Scientist: What surface does the binder cover on this target, the ATP-binding cassette domain-containing protein from Streptococcus dysgalactiae?

Colleague: A stretch of beta strand, its adjoining loops and the nearby helices, with a mix of hydrophobic and polar side chains. The structures and binding effects we discuss are plausible, but all are computed rather than measured.

Scientist: The target sequence is: MEILTLSHYQLEVGGNLLLSINQLHLHQGDKVFLIGDNGSGKTSFLQTLIGERRSYQGQLSLHSDVAYLLQLQAAQNQSGGEKVMASLKALFQKNASLLILDEPTNYLDLVAMEALERCLKQYPYPFVLVSHDQQFVSSVVNRCYVIRDGQLEEIDKDHF

The starting minibinder, 83 residues long, is: MRRRRSNGEFVLSPAVPLKRRGRRRVLFVVVFDDDEGQQTVEIEVDADAEDVSEELLEDVPDGILDEVRRRIRRVLRELRRRR

A model of the two together, with the target as the first chain:
């Protein structure tokens, strides 16, 4: 089942063309790692997917709701890994949506990171993950895209 | 009874911005312990809300209610500033 389709997509920020994607299709089984340097348009691209940015041309079709996980803040008082796990499981069970995770492991201790990893492995819908934690990424994703020279290119997930 | 006792400890999940039927919503989950064990309460609010109504928090124990409400308001303000 196709969840996201981009066709002739051109992202502009401040009047400048930042990212061009001729075609992108995400399906229900796609667990995507998105790579890009600072300034490559990564955040702005994700903002167009969640409807917070409209500065693009071309076609963007979504066939589900989109959930955007902000950088996880440290759990209040960090008092219980079980409570962290329960909160994440409840979030993921209620959202039958394309999930966008922008650096979700920053500021997590080991227990919370393992909880997130377990939840993502069980998440039955697609997600797009931005993260610098390569071990975490390799355990949960099955497709990889890099933003390079204003273009989106799929690469072999085993090369990162 | 919705006013169950708790030990005052809780976890507020990260905010999950959602779009439901073209409206911007935010989902939070609160996990706490009470007399019956570990409980999970889901709170979905309008992203533009300046406050969280008491009906949305009716399942949150009084002992943590004010702090939960305060933290949700803080997150909602931060989300509005990022737009």
């Amino acid at each position: 089942m196709e969840i996201l389709t981009l066709s002739h997509y051109q992202l502009e920020v401040g009047g400048n063309l930042l990212l061009s994607i001729n075609q992108l299709h995400l399906h229900q089984g796609d667990k995507v790692f998105l790579i890009g340097d600072n300034g490559s348009g990564k955040t702005s691209f994700l903002q167009t997917l969640i409807g917070e940015r409209r500065s693009y041309q071309g076609q963007l079709s979504l066939h589900s709701d989109v959930a955007y996980l902000l950088q996880l803040q440290a759990a209040q008082n960090q008092s219980g890994g079980e409570k962290v796990m329960a909160s994440l499981k409840a979030l993921f069970q209620k959202n039958a949506s394309l999930l966008i995770l922008d650096e979700p492991t920053n500021y997590l201790d080991l227990v919370a990171m393992e909880a997130l990893e377990r939840c993502l492995k069980q998440y039955p819908y697609p997600f797009v993950l931005v993260s610098h934690d390569q071990q975490f990424v390799s355990s949960v994703v099955n497709r990889c895209y890099v933003i390079r020279d204003g273009q989106l290119e799929e690469i072999d997930k085993d090369h990162f | 009874m919705r006013r169950r006792r708790s030990n005052g400890e809780f976890v507020l999940s990260p905010a999950v911005p959602l779009k439901r039927r073209g409206r911007r919503r935010v989902l939070f989950v609160v996990v706490f312990d009470d007399d019956e064990g570990q409980q999970t309460v889901e709170i979905e609010v309008d992203a533009d809300a300046e406050d969280v109504s008491e009906e949305l928090l009716e399942d949150v124990p009084d002992g943590i209610l004010d702090e939960v409400r305060r933290r949700i308001r803080r997150v909602l303000r931060e989300l509005r500033r990022r737009r």

Take E9L/A15L/V29A. Binder Glu9 is in a loop, Ala15 in the first strand and Val29 in the second. Their contacts are unknown, since the starting design has no reliable placement on the target. What do you predict for engagement?

Colleague: Probably weaker engagement. The mutant trades a charge for a hydrophobic group, adds bulk at 15 and removes some at 29, but it has no reliable placement either, so contacts cannot explain the result. The starting design remains the current lead.

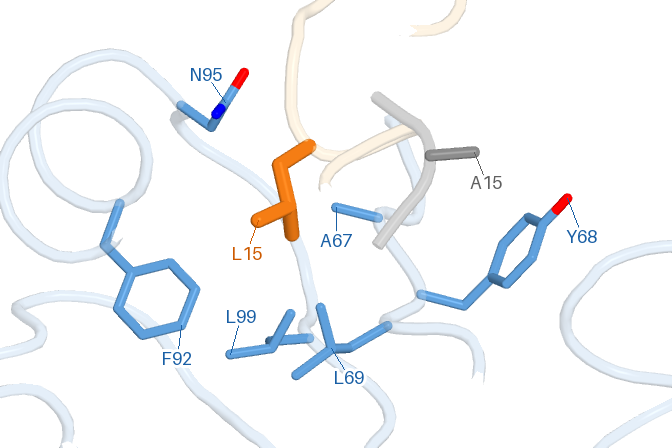
A15L near target Ala67, Tyr68 and Leu69, with the old binder laid onto the new pose, the old side chain gray, the new one orange and target residues blue. The close-ups each come from a single predicted structure, whose polar contacts are dashed; the text counts only contacts that most of the models share.

Scientist: F10L/R71A/R82W alters binder Phe10 in the first strand and two arginines in the second helix, all without known partners. True or false: it weakens binding.

Colleague: True, it is predicted to be weaker. Two positive charges go and a large aromatic ring arrives, but the pose stays uncertain, and so does the cause.

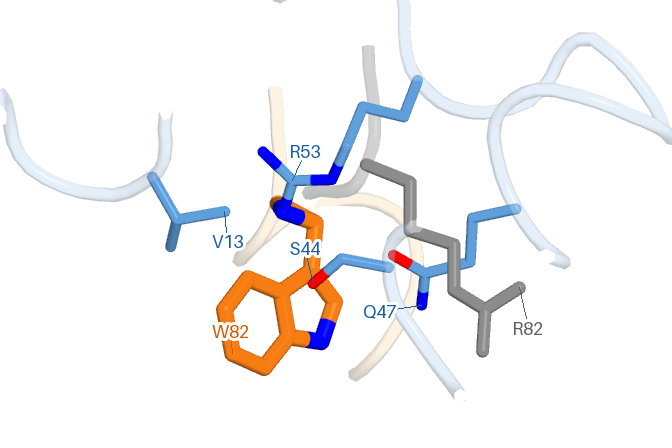
R82W near target Ser44, Gln47 and Arg53, with the old binder laid onto the new pose.

Scientist: Does A15T/V31F, which enlarges residues in the binder's first and second strands, leave binding unchanged?

Colleague: No, predicted binding goes down. Threonine and phenylalanine generally suit strands, but no dependable interface emerges to show what they do here.

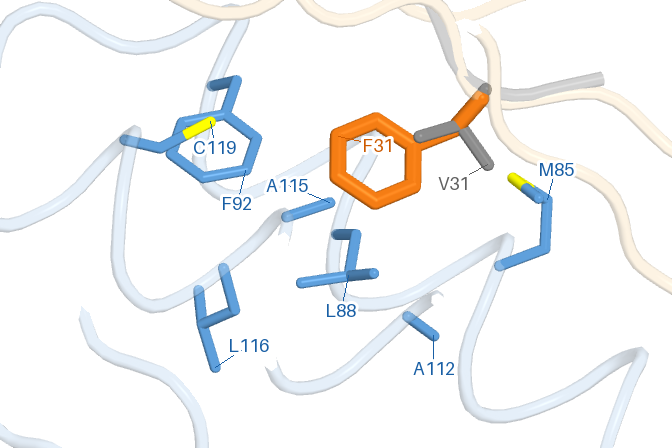
V31F near target Met85, Leu88 and Phe92, with the old binder superposed on the new pose.

Scientist: Q38M replaces binder Gln38, in the third strand and with no established contacts. Predict the consequence.

Colleague: Probably weaker engagement. A polar amide gives way to a hydrophobic chain of similar length, with no trustworthy pose to explain the loss.

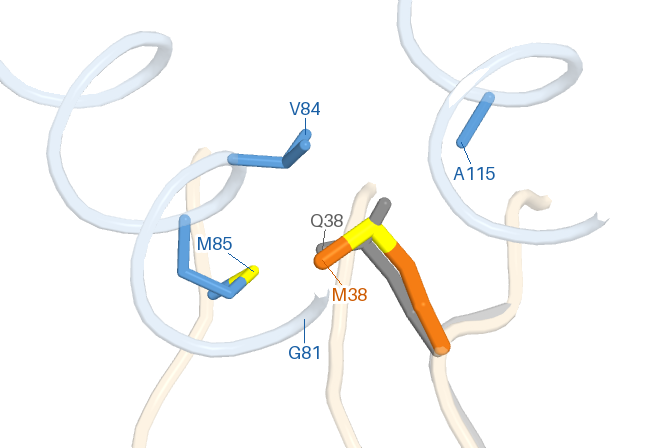
Q38M near target Gly81, Val84 and Met85, with the old binder laid onto the new pose.

Scientist: True or false: F10T/A15F/R71L, in the binder's first strand and second helix, makes it a weaker binder.

Colleague: True, according to the prediction. The strand loses a ring at one position and gains one at another, while the helix loses a charge. The placement is still unresolved, and no single edit can be blamed.

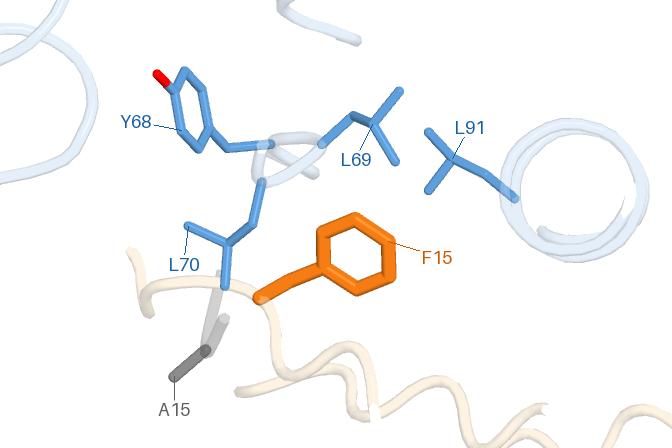
A15F near target Tyr68, Leu70 and Leu91, with the old binder superposed on the new pose.

Scientist: V16A/R20K trims binder Val16 in the first strand and keeps a positive charge at loop position 20. Is binding unchanged?

Colleague: No, it is expected to fall. Alanine favors strands less than valine does, which might contribute, though there are no reliable contacts to check.

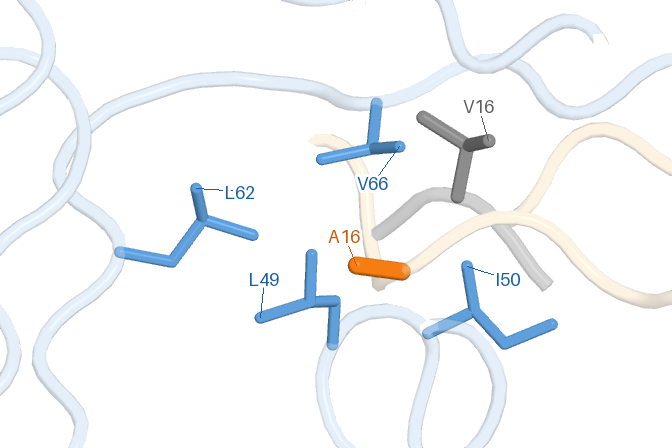
V16A near target Leu49, Ile50 and Val66, with the old binder laid onto the new pose.

Scientist: What follows from L18R/L27H/R71M? It makes leucine positions in the binder's first and second strands polar, and removes a charge from the second helix.

Colleague: Probably weaker engagement. Losing hydrophobic strand surface may matter, but that is a guess while the pose is unsettled.

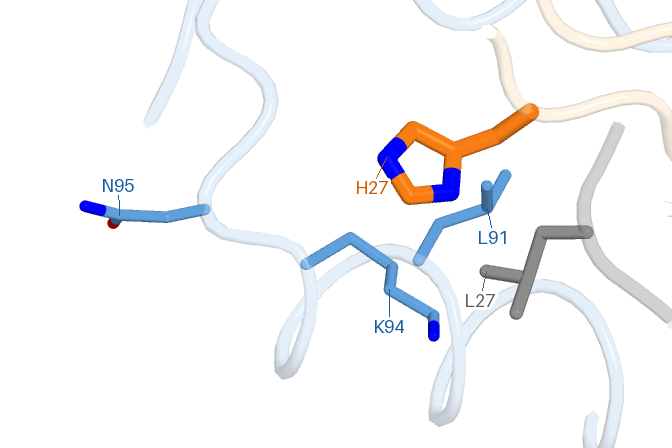
L27H near target Leu91, Lys94 and Asn95.

Scientist: E67Q/L79F neutralizes a glutamate and enlarges a leucine, both in the binder's second helix. True or false: binding weakens.

Colleague: False; predicted binding barely shifts, and the placement remains doubtful. None of the edits so far is carried forward.

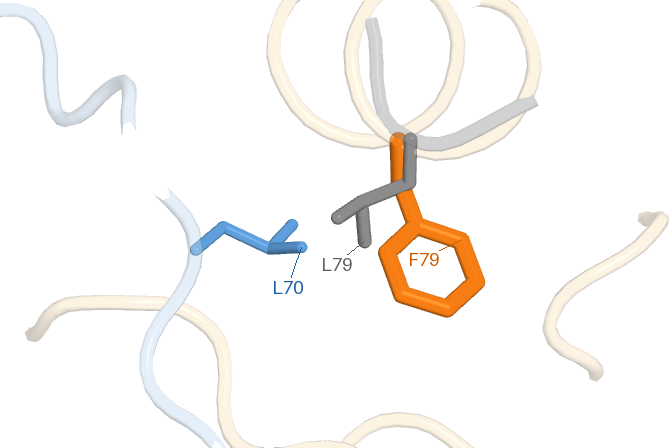
L79F near target Leu70, with the old binder superposed on the new pose.

Scientist: S13T/L18V puts beta-branched residues in place of binder Ser13 and Leu18, both in the first strand and without known contacts. Does it leave binding unchanged?

Colleague: No, predicted binding goes up, and a credible pose appears. Binder Thr13 rests against target Leu72 and hydrogen-bonds to target Ser87, while binder Val18 only grazes target Val66 and Ala67. Threonine offers both a methyl and a hydroxyl, which plausibly suits that mixed site, though this mutant does not separate the two edits. It becomes the current lead.

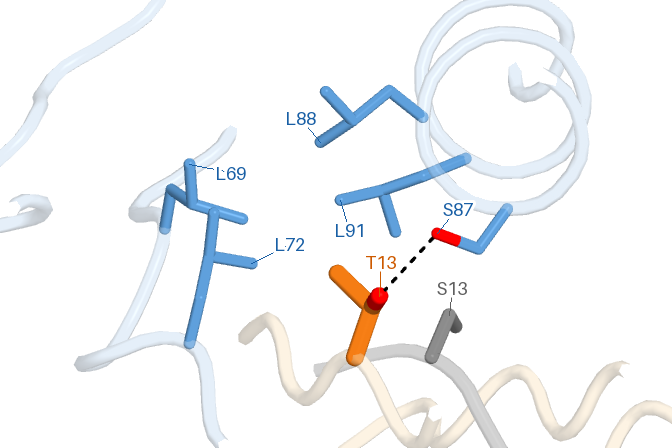
S13T near target Leu72, Ser87 and Leu91.

Scientist: Binder Glu9 now lies against target Gln76, and binder Gln38 brushes target Glu82, Lys83 and Ala86. Predict the consequence of E9F/Q38D.

Colleague: Probably weaker engagement, and the pose becomes unreliable again. Position 9 loses its charge, and a short acidic side chain at 38 might sit poorly near target Glu82. Either could contribute, and neither is kept.

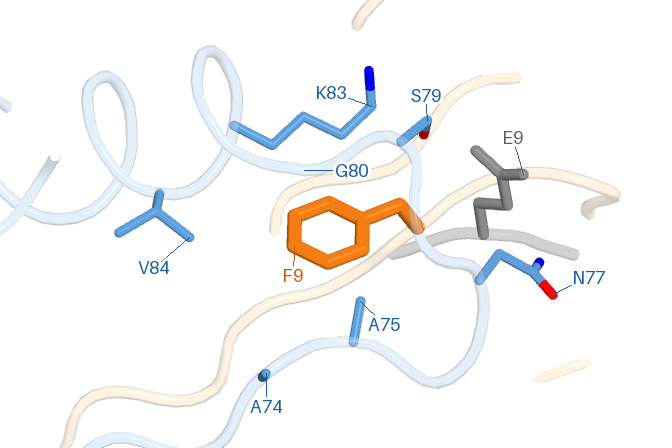
E9F near target Ala75, Asn77 and Lys83.

Scientist: Consider T13Y/P14I/R20S. Binder Thr13 meets target Leu72 and Ser87. Its strand neighbor Pro14 touches target Leu70 and Gln71, sharing a backbone hydrogen bond with the leucine. Binder Arg20 just reaches target Asp65. True or false: this mutant is weaker.

Colleague: True, it is modelled as weaker, with no dependable pose. Tyrosine may be too large for the threonine's site, and replacing proline frees the backbone, but the effects are not separable. The current lead stands.

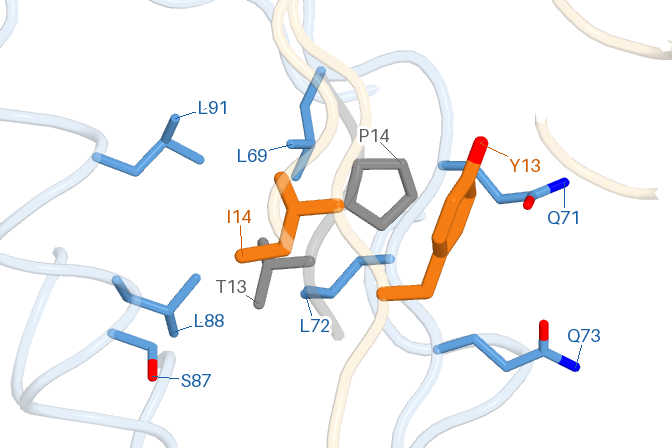
P14I and T13Y near target Gln71, Leu72 and Ser87.

Scientist: V18L restores the original leucine where binder Val18 skims target Val66 and Ala67. Does it leave binding unchanged?

Colleague: No, computed binding goes up. Binder Leu18 settles against target Ala67, probably thanks to its longer reach. This becomes the current lead. It differs from the start only by S13T, so that edit alone is enough for a predicted gain.

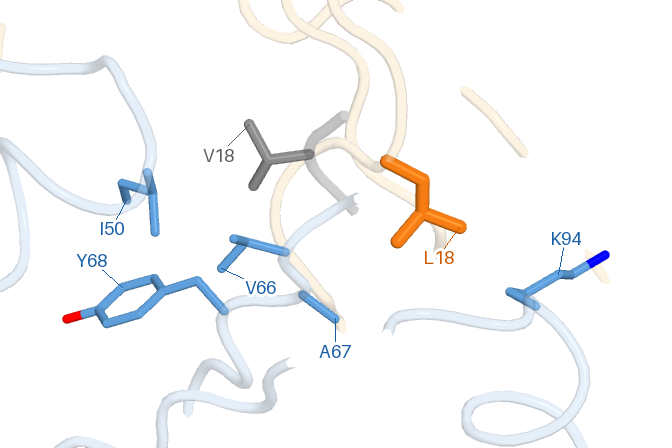
V18L near target Ile50, Val66 and Ala67.

Scientist: Binder Glu9 touches target Gln76 and forms a salt bridge with target Lys83. Binder Pro17, in the first strand, grazes target Val66, and binder Gln38 still brushes target Glu82, Lys83 and Ala86. What do you predict for E9D/P17M/Q38M?

Colleague: Probably far stronger engagement, making this the current lead. Binder Asp9 keeps the Gln76 contact but loses the salt bridge. Binder Met17 lies against target Ala67, and binder Met38 makes fuller contact with target Glu82, Lys83 and Ala86. Elsewhere, binder Arg20 gains a backbone hydrogen bond to target Asp65, and binder Arg24 hydrogen-bonds to the backbone of target Ile50 and touches target Gly51.

Removing proline may let the strand align better, and methionine may fit along the target helix. No edit earns sole credit, however. Q38M alone is predicted to weaken the starting design, so any benefit from it seems to depend on context.

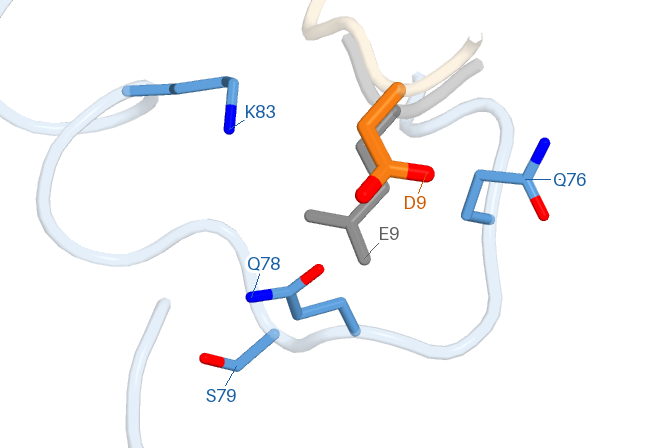
E9D near target Gln76, Ser79 and Lys83.

Scientist: In R21D/V29I/E67A, binder Val29 touches target Ser87, while binder Arg21, in a loop, and Glu67 have no lasting target contact. True or false: binding weakens.

Colleague: False, it is predicted to strengthen, and all three edits join the current lead. Binder Ile29 reaches target Ala90 and Leu91 as well as Ser87, and binder Val11 gains contact with target Gln73. Isoleucine's extra carbon plausibly fills space against the helix. Binder Asp21 and Ala67 still have no steady partner, but they could act through charge or folding.

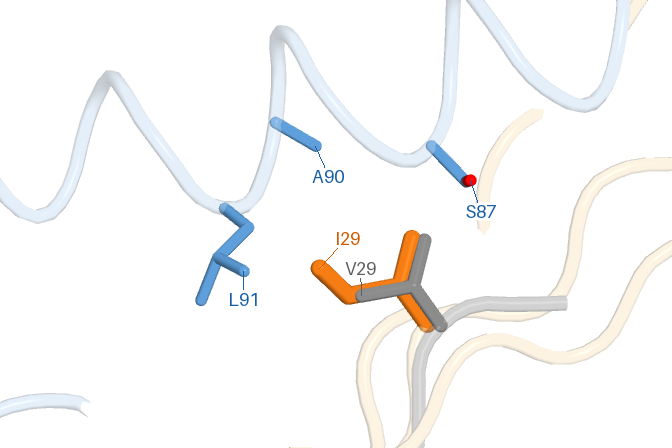
V29I near target Ser87, Ala90 and Leu91.

Scientist: Binder Ala15, in the first strand, sits against target Leu91. Does A15M leave binding unchanged?

Colleague: No, predicted binding goes down, so the edit is dropped. Binder Met15 touches target Ala67 and Leu91, and binder Thr13 and Leu27 also gain contact with that leucine. Added contacts do not explain a loss, but a larger residue may strain the fit between the strands. The leucine, threonine and phenylalanine mutants at 15 are consistent with that, though each carries other edits and lacks a reliable pose.

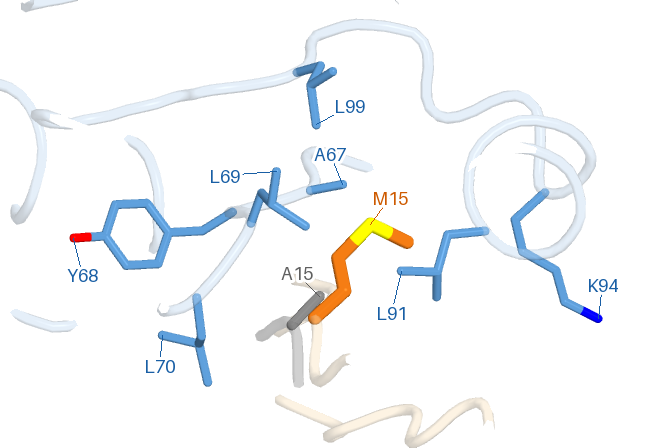
A15M near target Ala67, Leu69 and Leu91.

Scientist: Which design comes out best overall?

Colleague: The one carrying E9D/S13T/P17M/R21D/V29I/Q38M/E67A, which is predicted to bind far better than the start and has a confidently modelled interface. Its sequence is: MRRRRSNGDFVLTPAVMLKRDGRRRVLFIVVFDDDEGMQTVEIEVDADAEDVSEELLEDVPDGILDAVRRRIRRVLRELRRRR

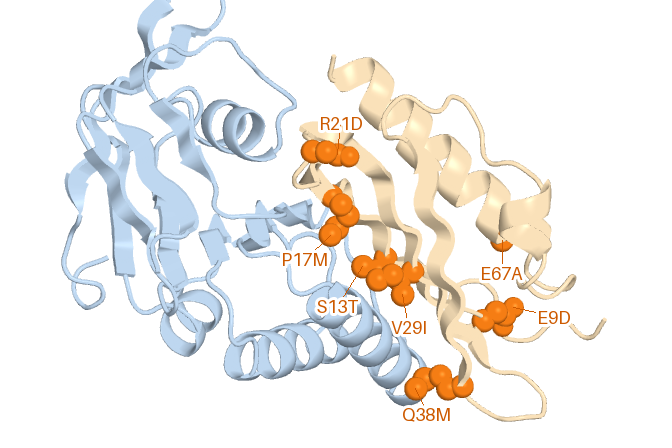
The whole final complex, with the target pale blue, the binder pale orange and side chains that differ from the start as orange spheres.

Scientist: What does this target want from a binder?

Colleague: The predictions favor a strand that pairs with the target's backbone, with binder Pro14, Val16 and Leu18 hydrogen-bonding to target Leu70, Tyr68 and Val66 respectively. Along that binder strand, the best-isolated preferences are threonine over serine at 13, alanine over methionine at 15 and leucine over valine at 18.

They also favor hydrophobic cover, with binder Met17 on target Ala67, and binder Ile29, Val31 and Met38 along the target helix from Glu82 to Leu91. That evidence comes from combined edits and modelled contacts. Complementary charges complete the modelled interface: binder Arg24 and Arg82 pair with target Glu52, binder Asp33 with target Lys83, and binder Glu42 with target Lys94.

The predictions disfavor bulk at binder position 15 and, less certainly, a large aromatic at 13, proline at 17 or aspartate at 38. They favor side chains sized to fit around the paired strand, even where a larger one would touch more of the target.